# Mutating a minibinder against an Actinomycetota cyclase

Target, a cyclase from Actinomycetota: MTVFTARTSAEAVVAAPRQAIWDALTDPDTLASLTPFLKRITPEGDSHWRWEMTGLDVLPIEVAPVFTEKMEFVELERIDFHHDPPAGRTERTAVTGWYVLKEVEGGTHLATSLEIALDLPLPKLSSKVVTTAMRGVIDQMGDRFSRNLLDHLGIDPKA

Starting minibinder: GNEDLEELEEFLKSPPFKEILEELIDRYPNKDISYDDIKEVFRDHGVDDEKYIELVVILFIAFI

Co-folded model of the target and the binder:
């Protein structure tokens, strides 16, 4: 088993007030619906959210990644999250990241940073290939998330 | 060899791979994906080499 890590970040000015963006990012059902490859997010108490990713159905086995994140909120300003699984449970996906919202001319400056770590049965020799694939998938998910968020907010991406 | 790894890395940065990811998101944004679904999308974008498909499948499986 080898741990492979990839990081991504993005920022943009969104033509919407912080409250509208905040509501989308802090509602588990809304956030899950905007995020590609994500089935559901389930709050489990003590600010822990269980994230369930789209599974891969490879007969006879069905597999869906699950990871538990400790969520920390500073209202309308910042969301932080880090991996914190229940005692005795092994989760092979770990995400650490944040969102920052700032009121600016024209709307809200939204910034995000993510670090994803995957524990895979692959040799360290494949690190460049694996992390390139991870970044490609994560970046494409981020691009689609951005479009989904703008659509949710009723914003024309060409405005 | 090392050339195989370089070839895979170049594919992963290429427009066909980006188009494949976009199609997978379009078809299966919030639902499970089968191996046959992945193979179909790869073929629709002109990629029929099993090594590229298997790499992507391994990454999806290993999220467990």
């Amino acid at each position: 088993m080898t741990v492979f890590t990839a990081r991504t970040s993005a920022e943009a000015v969104v033509a919407a007030p912080r409250q509208a963006i905040w509501d989308a990012l802090t509602d588990p059902d809304t956030l899950a619906s905007l995020t590609p490859f994500l089935k559901r997010i389930t709050p489990e108490g003590d600010s822990h959210w269980r994230w369930e990713m789209t599974g891969l159905d490879v007969l006879p086995i069905e597999v869906a990644p699950v990871f538990t994140e400790k969520m920390e909120f500073v209202e309308l300003e910042r969301i932080d999250f880090h991996h914190d699984p229940p005692a005795g449970r092994t989760e092979r996906t770990a995400v650490t990241g944040w969102y920052v919202l700032k009121e600016v001319e024209g709307g809200t400056h939204l910034a995000t940073s993510l670090e994803i770590a995957l524990d895979l049965p692959l040799p360290k020799l494949s690190s460049k290939v694996v992390t390139t694939a991870m970044r490609g998938v994560i970046d494409q998910m981020g691009d689609r998330f951005s479009r989904n968020l703008l659509d949710h907010l009723g914003i024309d991406p060409k405005a | 060899g090392n050339e195989d790894l370089e070839e895979l890395e170049e594919f992963l940065k290429s427009p066909p791979f980006k188009e494949i990811l976009e199609e997978l998101i379009d078809r299966y944004p919030n639902k499970d994906i089968s191996y046959d679904d992945i193979k179909e999308v790869f073929r629709d974008h002109g990629v029929d080499d099993e090594k590229y498909i298997e790499l992507v499948v391994i990454l999806f499986i290993a999220f467990i």

All structures and binding effects here were computed, and only experiments could confirm them.

## Helix 2 and the contacts of helix 4

Step 1. In the L24E variant, predicted recognition of the target was far poorer than in the starting design, the first baseline. The binder's Leu24, in helix 2, had rested against target Phe37, and with glutamate there the model could not place the binder reliably. A charge probably suited this aromatic neighbour badly.

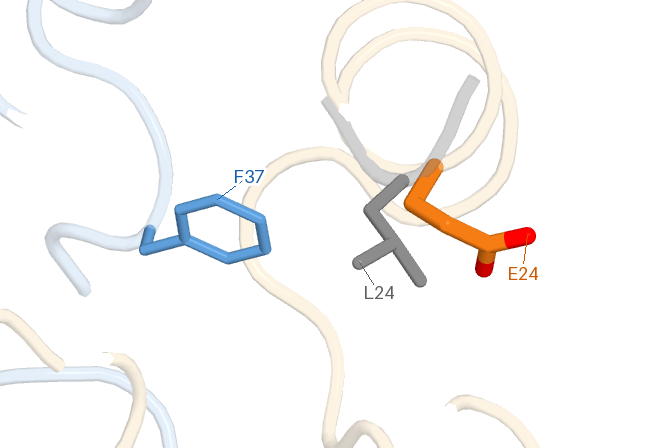
L24E beside target Phe37, with the old side chain gray, the new one orange and target residues blue. Each close-up shows one of several predicted models, with close polar atoms joined by dashes; a bond that most other predictions lack is treated as absent in the text.

Step 2. F63L on the binder left predicted binding about level with the baseline. In helix 4, Phe63 had touched target Pro65 and Leu118; leucine kept Leu118 and traded Pro65 for Ala133, Met134 and Val137. One set of hydrophobic contacts seemed to replace another, and the mutation was not kept.

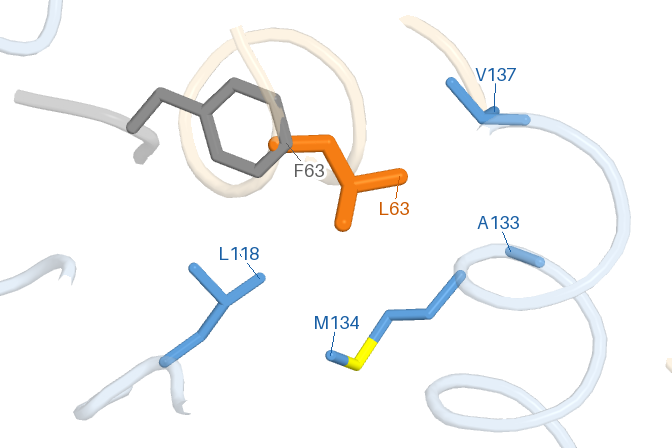
F63L near target Leu118, Ala133, Met134 and Val137, with the old binder laid onto the new pose.

Step 3. N30G with F63L was worth a look because it severely impaired predicted binding. No dependable complex emerged. The binder's loop residue Asn30 had hydrogen-bonded to the backbone of target Ala32, Thr35 and Leu38. Since F63L alone had been neutral, the likely cause was glycine, which lacks that amide side chain and loosens loops.

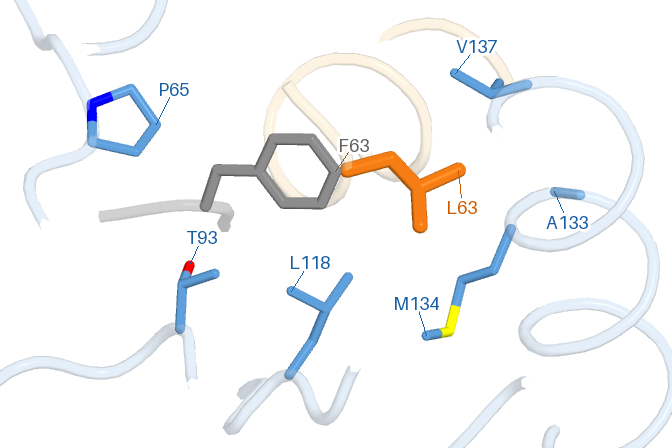
F63L near target Pro65, Leu118 and Val137, with the variant laid onto the earlier design's pose.

Step 4. Per the model, K18H probably left recognition intact. In binder helix 2, lysine's packing against target Gln140 gave way to a hydrogen bond with that residue, involving backbone, and binder Glu22 gained a salt bridge to target Arg144. These brought no net benefit, so the baseline stood.

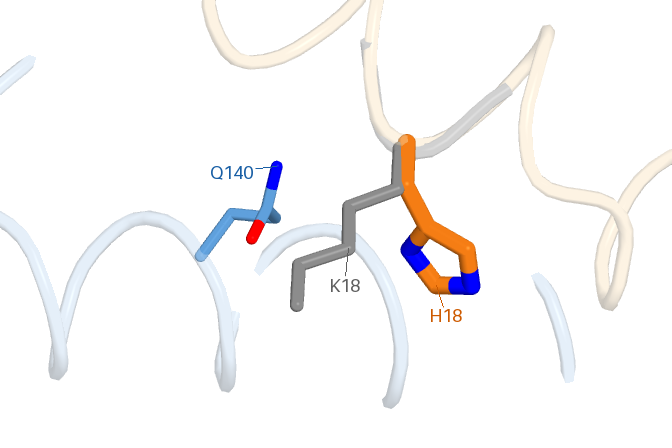
K18H beside target Gln140.

## Helix 1 and the loop after helix 2

Step 5. In the E9L and D32N variant, predicted recognition roughly equalled the baseline's. In binder helix 1, Leu9 added target Lys128 and Val129 to glutamate's contact with Thr132. In the binder loop, Asn32 gave up aspartate's salt bridge to target Lys39, but removed the repulsion with target Glu62 and hydrogen-bonded to it and Asp57. Gains and losses may have cancelled; neither mutation was kept.

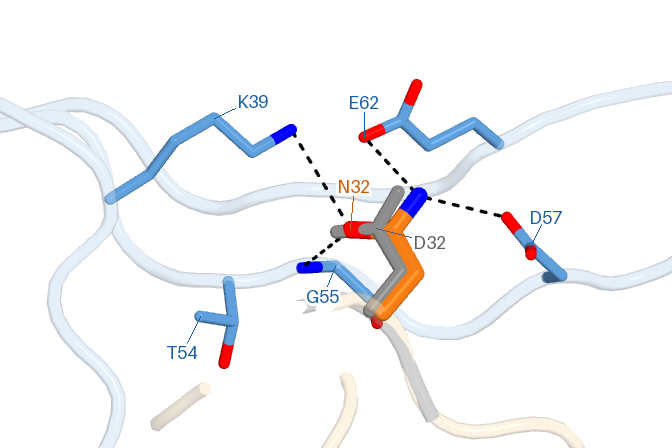
D32N among target Lys39, Thr54, Gly55, Asp57 and Glu62.

Step 6. L12V on the binder raised predicted binding above the baseline. Leu12, in helix 1, had touched target Val129 and Ala133, whereas valine met Thr132 and Ala133. Binder Leu5 shifted from target Val129 to Ser126, and binder Glu9 formed a salt bridge with target Lys128. The shorter side chain may have let the helices settle together better. This became the baseline.

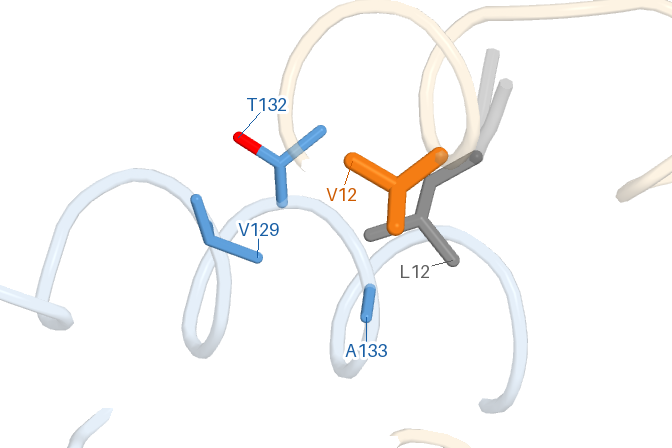
L12V beside target Val129, Thr132 and Ala133.

Step 7. D32Q with I33H merited a look because it scarcely moved predicted binding. The binder's Gln32 lay along target Thr54 to Asp57 and Glu62, without the Lys39 salt bridge. Binder His33 lost isoleucine's contact with target Leu56, but kept Phe37 and the backbone hydrogen bonds to Gly55 and Asp57. Such bonds can survive a side-chain swap, which may explain the tolerance. The baseline stayed.

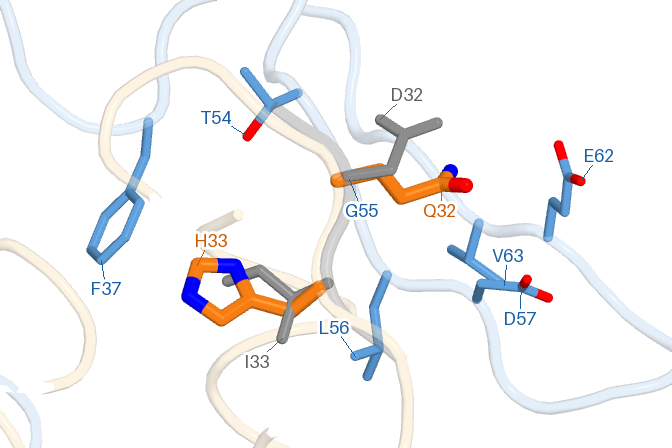
D32Q and I33H near target Phe37, Thr54 to Asp57 and Glu62.

## The binder's ends and the surface around target Phe37

Step 8. Per the model, L5H with I64S probably impaired recognition. In binder helix 1, His5 kept target Ser126 but lost Leu125. At the binder's C-terminus, Ile64 had packed against target Phe37 and Thr54, while serine only grazed Pro65. Both mutations removed hydrophobic contact, so either could have been responsible, and both were dropped.

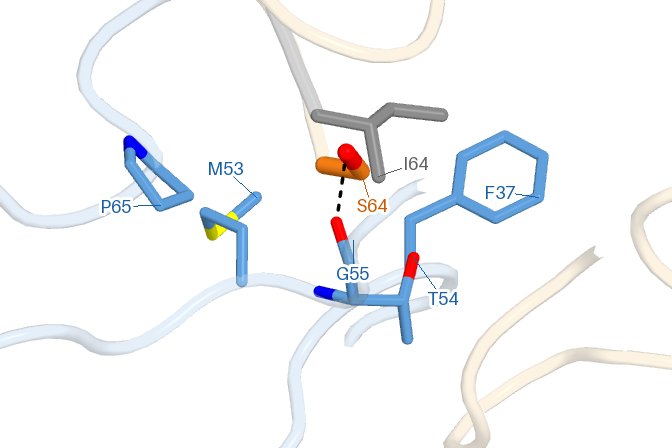
I64S near target Phe37, Thr54, Gly55 and Pro65.

Step 9. In the I25Q and I58Y variant, predicted recognition was poorer than in the baseline. In binder helix 2, Gln25 retained target Pro36, Phe37, Gln140 and Arg144 but lost Met141. In binder helix 4, Tyr58 made no lasting contact where isoleucine had met target Leu122. Lost nonpolar packing at either site was a plausible cause, and the pair was discarded.

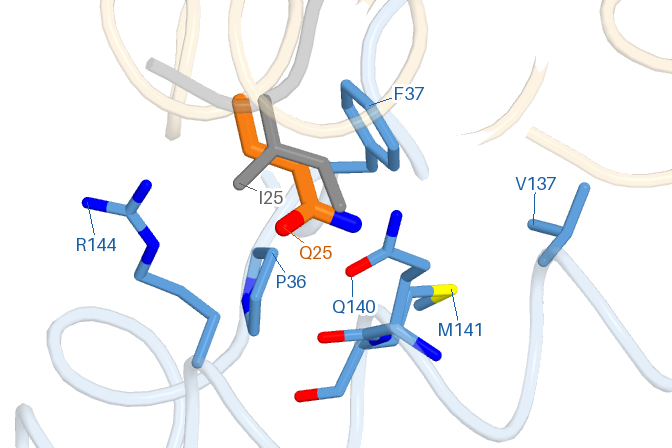
I25Q among target Pro36, Phe37, Gln140, Met141 and Arg144.

Step 10. I25F on the binder lifted predicted binding over the baseline. Phenylalanine kept all of isoleucine's target partners, including Met141, and also reached Val137. The larger ring probably filled the space between the target's Pro36–Phe37 loop and its helix more fully. The gain came despite losing the salt bridge between binder Glu9 and target Lys128, and I25F was carried forward.

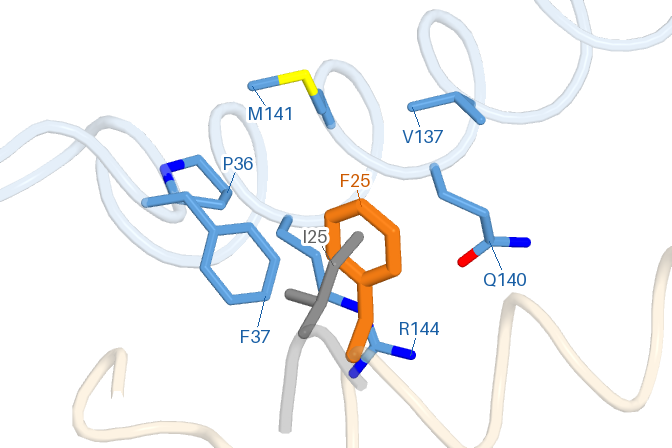
I25F among target Pro36, Phe37, Val137, Gln140, Met141 and Arg144.

## Helix 3 and the edges of the interface

Step 11. D44E deserved a look because it sharply weakened predicted binding, and it was dropped. Neither residue at this position in binder helix 3 touched the target steadily. Farther away, binder Ile64 lost its backbone hydrogen bonds to target Thr54 and Gly55. An indirect effect on the fold was possible, but local contacts offered no explanation.

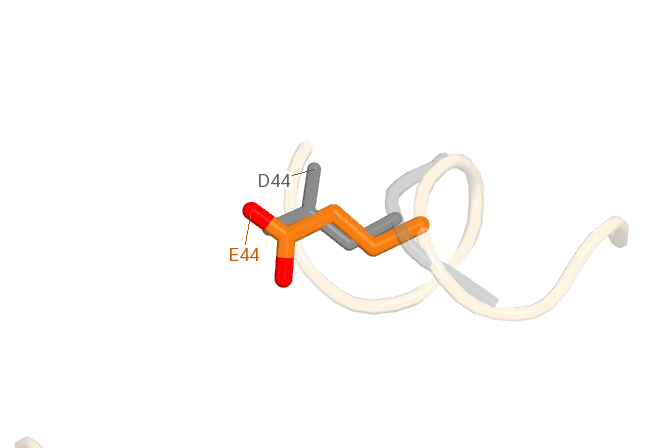
D44E, with no target residue close enough to draw.

Step 12. Per the model, K31L probably impaired recognition, so the baseline held. The binder's loop residue Lys31 had only brushed target Phe37 and Thr54, and leucine brushed Phe37 alone. Binder Lys13 also came near the like-charged target Lys128. These small changes did not clearly account for the decline.

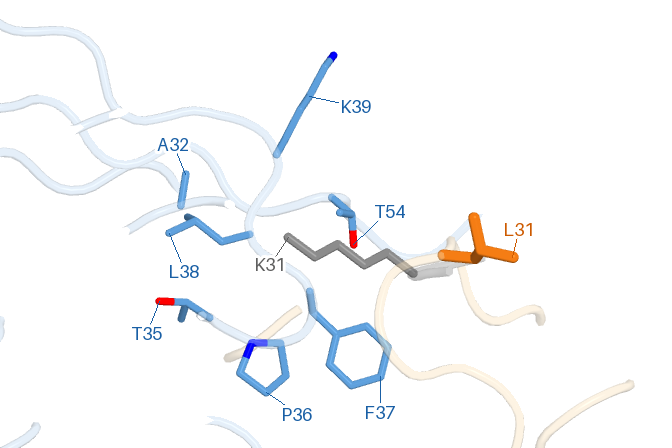
K31L near target Thr35 to Lys39 and Thr54.

Step 13. In the L8K variant, predicted recognition fell far below the baseline's. In binder helix 1, lysine still touched target Val129 as leucine had, but binder Ile64 lost its backbone hydrogen bond to target Gly55. A charge against valine was probably costly and may also have disturbed the binder's own packing. Leucine was retained.

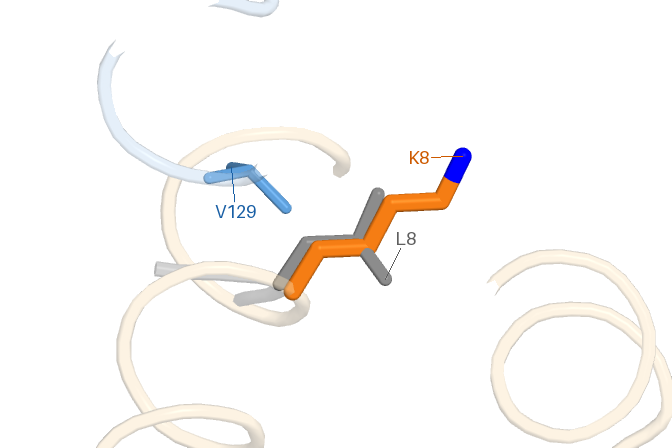
L8K beside target Val129.

## Side-chain size and charge along the target's helix and strands

Step 14. F25N on the binder sent predicted binding far below the baseline, with no trustworthy placement on the target. A small polar amide presumably could not replace the ring's packing against target Pro36, Phe37, Val137 and Met141. This agreed with the advantage of phenylalanine over isoleucine, and Phe25 stayed.

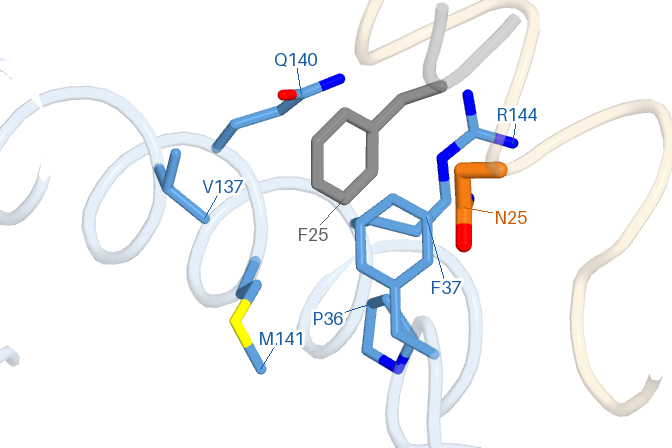
F25N near target Pro36, Phe37, Val137, Gln140, Met141 and Arg144.

Step 15. F63L was worth another look because it improved predicted binding, and it joined the baseline. The binder's Phe63 had by then been contacting target Ile116, Leu118, Met134, Val137 and Ile138. Leucine touched only Leu118 and Val137, while binder Phe60 gained target Val137. The same mutation had been neutral in step 2, so the smaller residue perhaps fitted better only once binder Val12 and Phe25 had altered the packing.

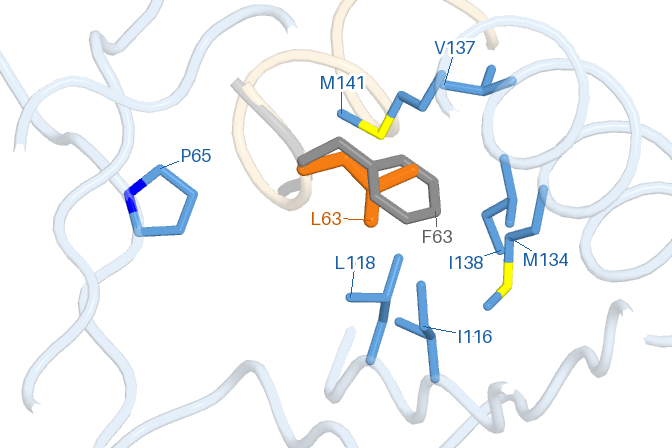
F63L among target Ile116, Leu118, Met134, Val137 and Ile138.

Step 16. Per the model, E9S probably left recognition intact, and it was not adopted. The binder's Glu9 had leaned on target Lys128, whereas serine merely skimmed Val129. Together with step 5, this suggested that the position contributed little.

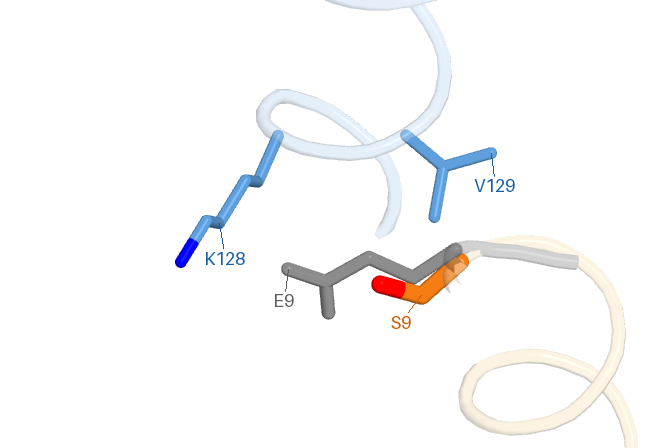
E9S beside target Lys128 and Val129.

Step 17. In the I64Y variant, predicted recognition was much poorer than in the baseline. The binder's terminal tyrosine touched more of the target, adding Leu56 and Pro65 and a hydrogen bond to Thr54. However, isoleucine's backbone-to-backbone bonds with target Thr54 and Gly55 disappeared, as did the contact of binder Phe60 with target Val137. The bulky ring may have displaced the terminus, and it was rejected.

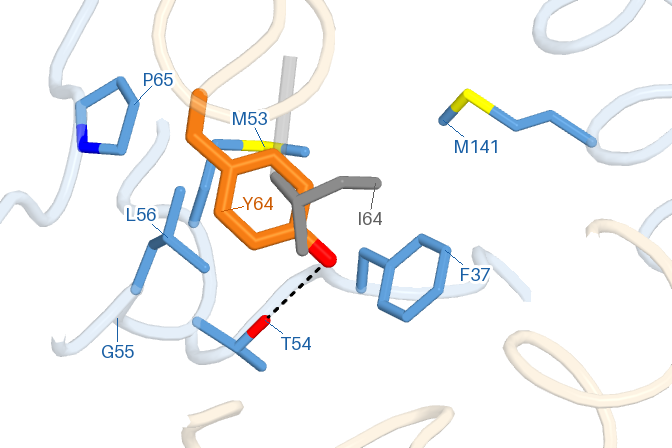
I64Y among target Phe37, Thr54, Gly55, Leu56 and Pro65.

Step 18. Y28V with L63F on the binder lowered predicted binding against the baseline. In the binder loop, Val28 kept target Phe37 but lost tyrosine's contact with Pro36. Binder Phe63 regained its wider contacts, while binder Phe60 lost target Val137. Undoing step 15 probably contributed, leaving the effect of Y28V uncertain. Neither was kept.

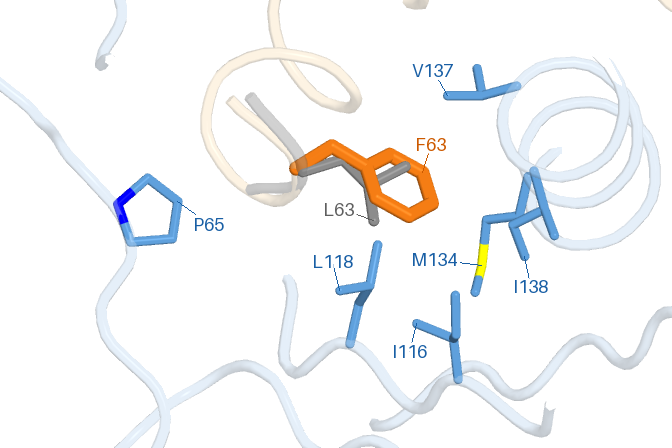
L63F among target Ile116, Leu118, Met134, Val137 and Ile138.

Step 19. D32K with S34T merited a look because it improved predicted binding, and both entered the baseline. The binder's Asp32 had no longer been making stable contact; lysine lay along target Gly55, Leu56 and Asp57 and formed a salt bridge with Glu62. Binder Thr34, like serine, only grazed target Leu56 and Asp57, while binder Tyr35 gained a backbone hydrogen bond to Asp57. A positive charge plausibly suited this acidic patch, though neither mutation was tested alone.

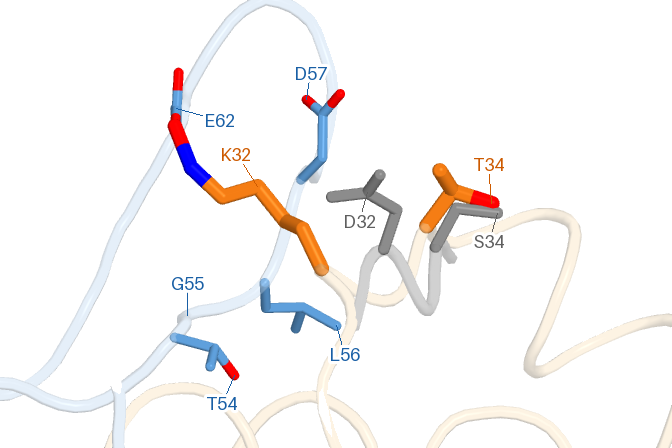
D32K and S34T near target Thr54 to Asp57 and Glu62.

## What the predictions favored

The best design carried L12V, I25F, D32K, S34T and F63L, and was predicted to bind far better than the start, with a confidently modelled interface.

Its sequence: GNEDLEELEEFVKSPPFKEILEELFDRYPNKKITYDDIKEVFRDHGVDDEKYIELVVILFIALI

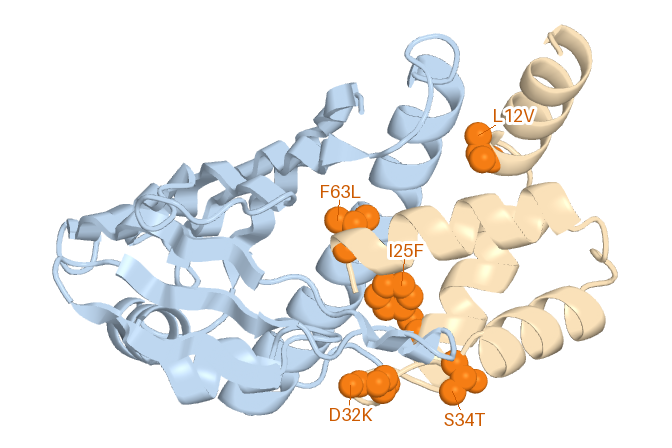
The final complex, with the target pale blue, the binder pale orange and the side chains that differ from the start as orange spheres.

The predictions favored hydrophobic side chains of the right size along the target helix from Val129 to Met141. On the binder, that meant leucine at 8, valine at 12, phenylalanine at 25 and, in that setting, leucine at 63 against target Leu118 and Val137. Around target Phe37, they favored keeping binder Leu24, Asn30 and Ile64. Backbone hydrogen bonds to target Thr54, Gly55 and Asp57 accompanied the best design, as did binder Lys32, paired with Thr34, facing target Glu62. Binder positions 9 and 18 tolerated the changes tried.

The predictions argued against charges at binder positions 8 and 24, a small polar residue at 25, glycine at 30 and tyrosine at 64. They also favored leaving binder Lys31 and Asp44 alone, although neither made firm contact with the target.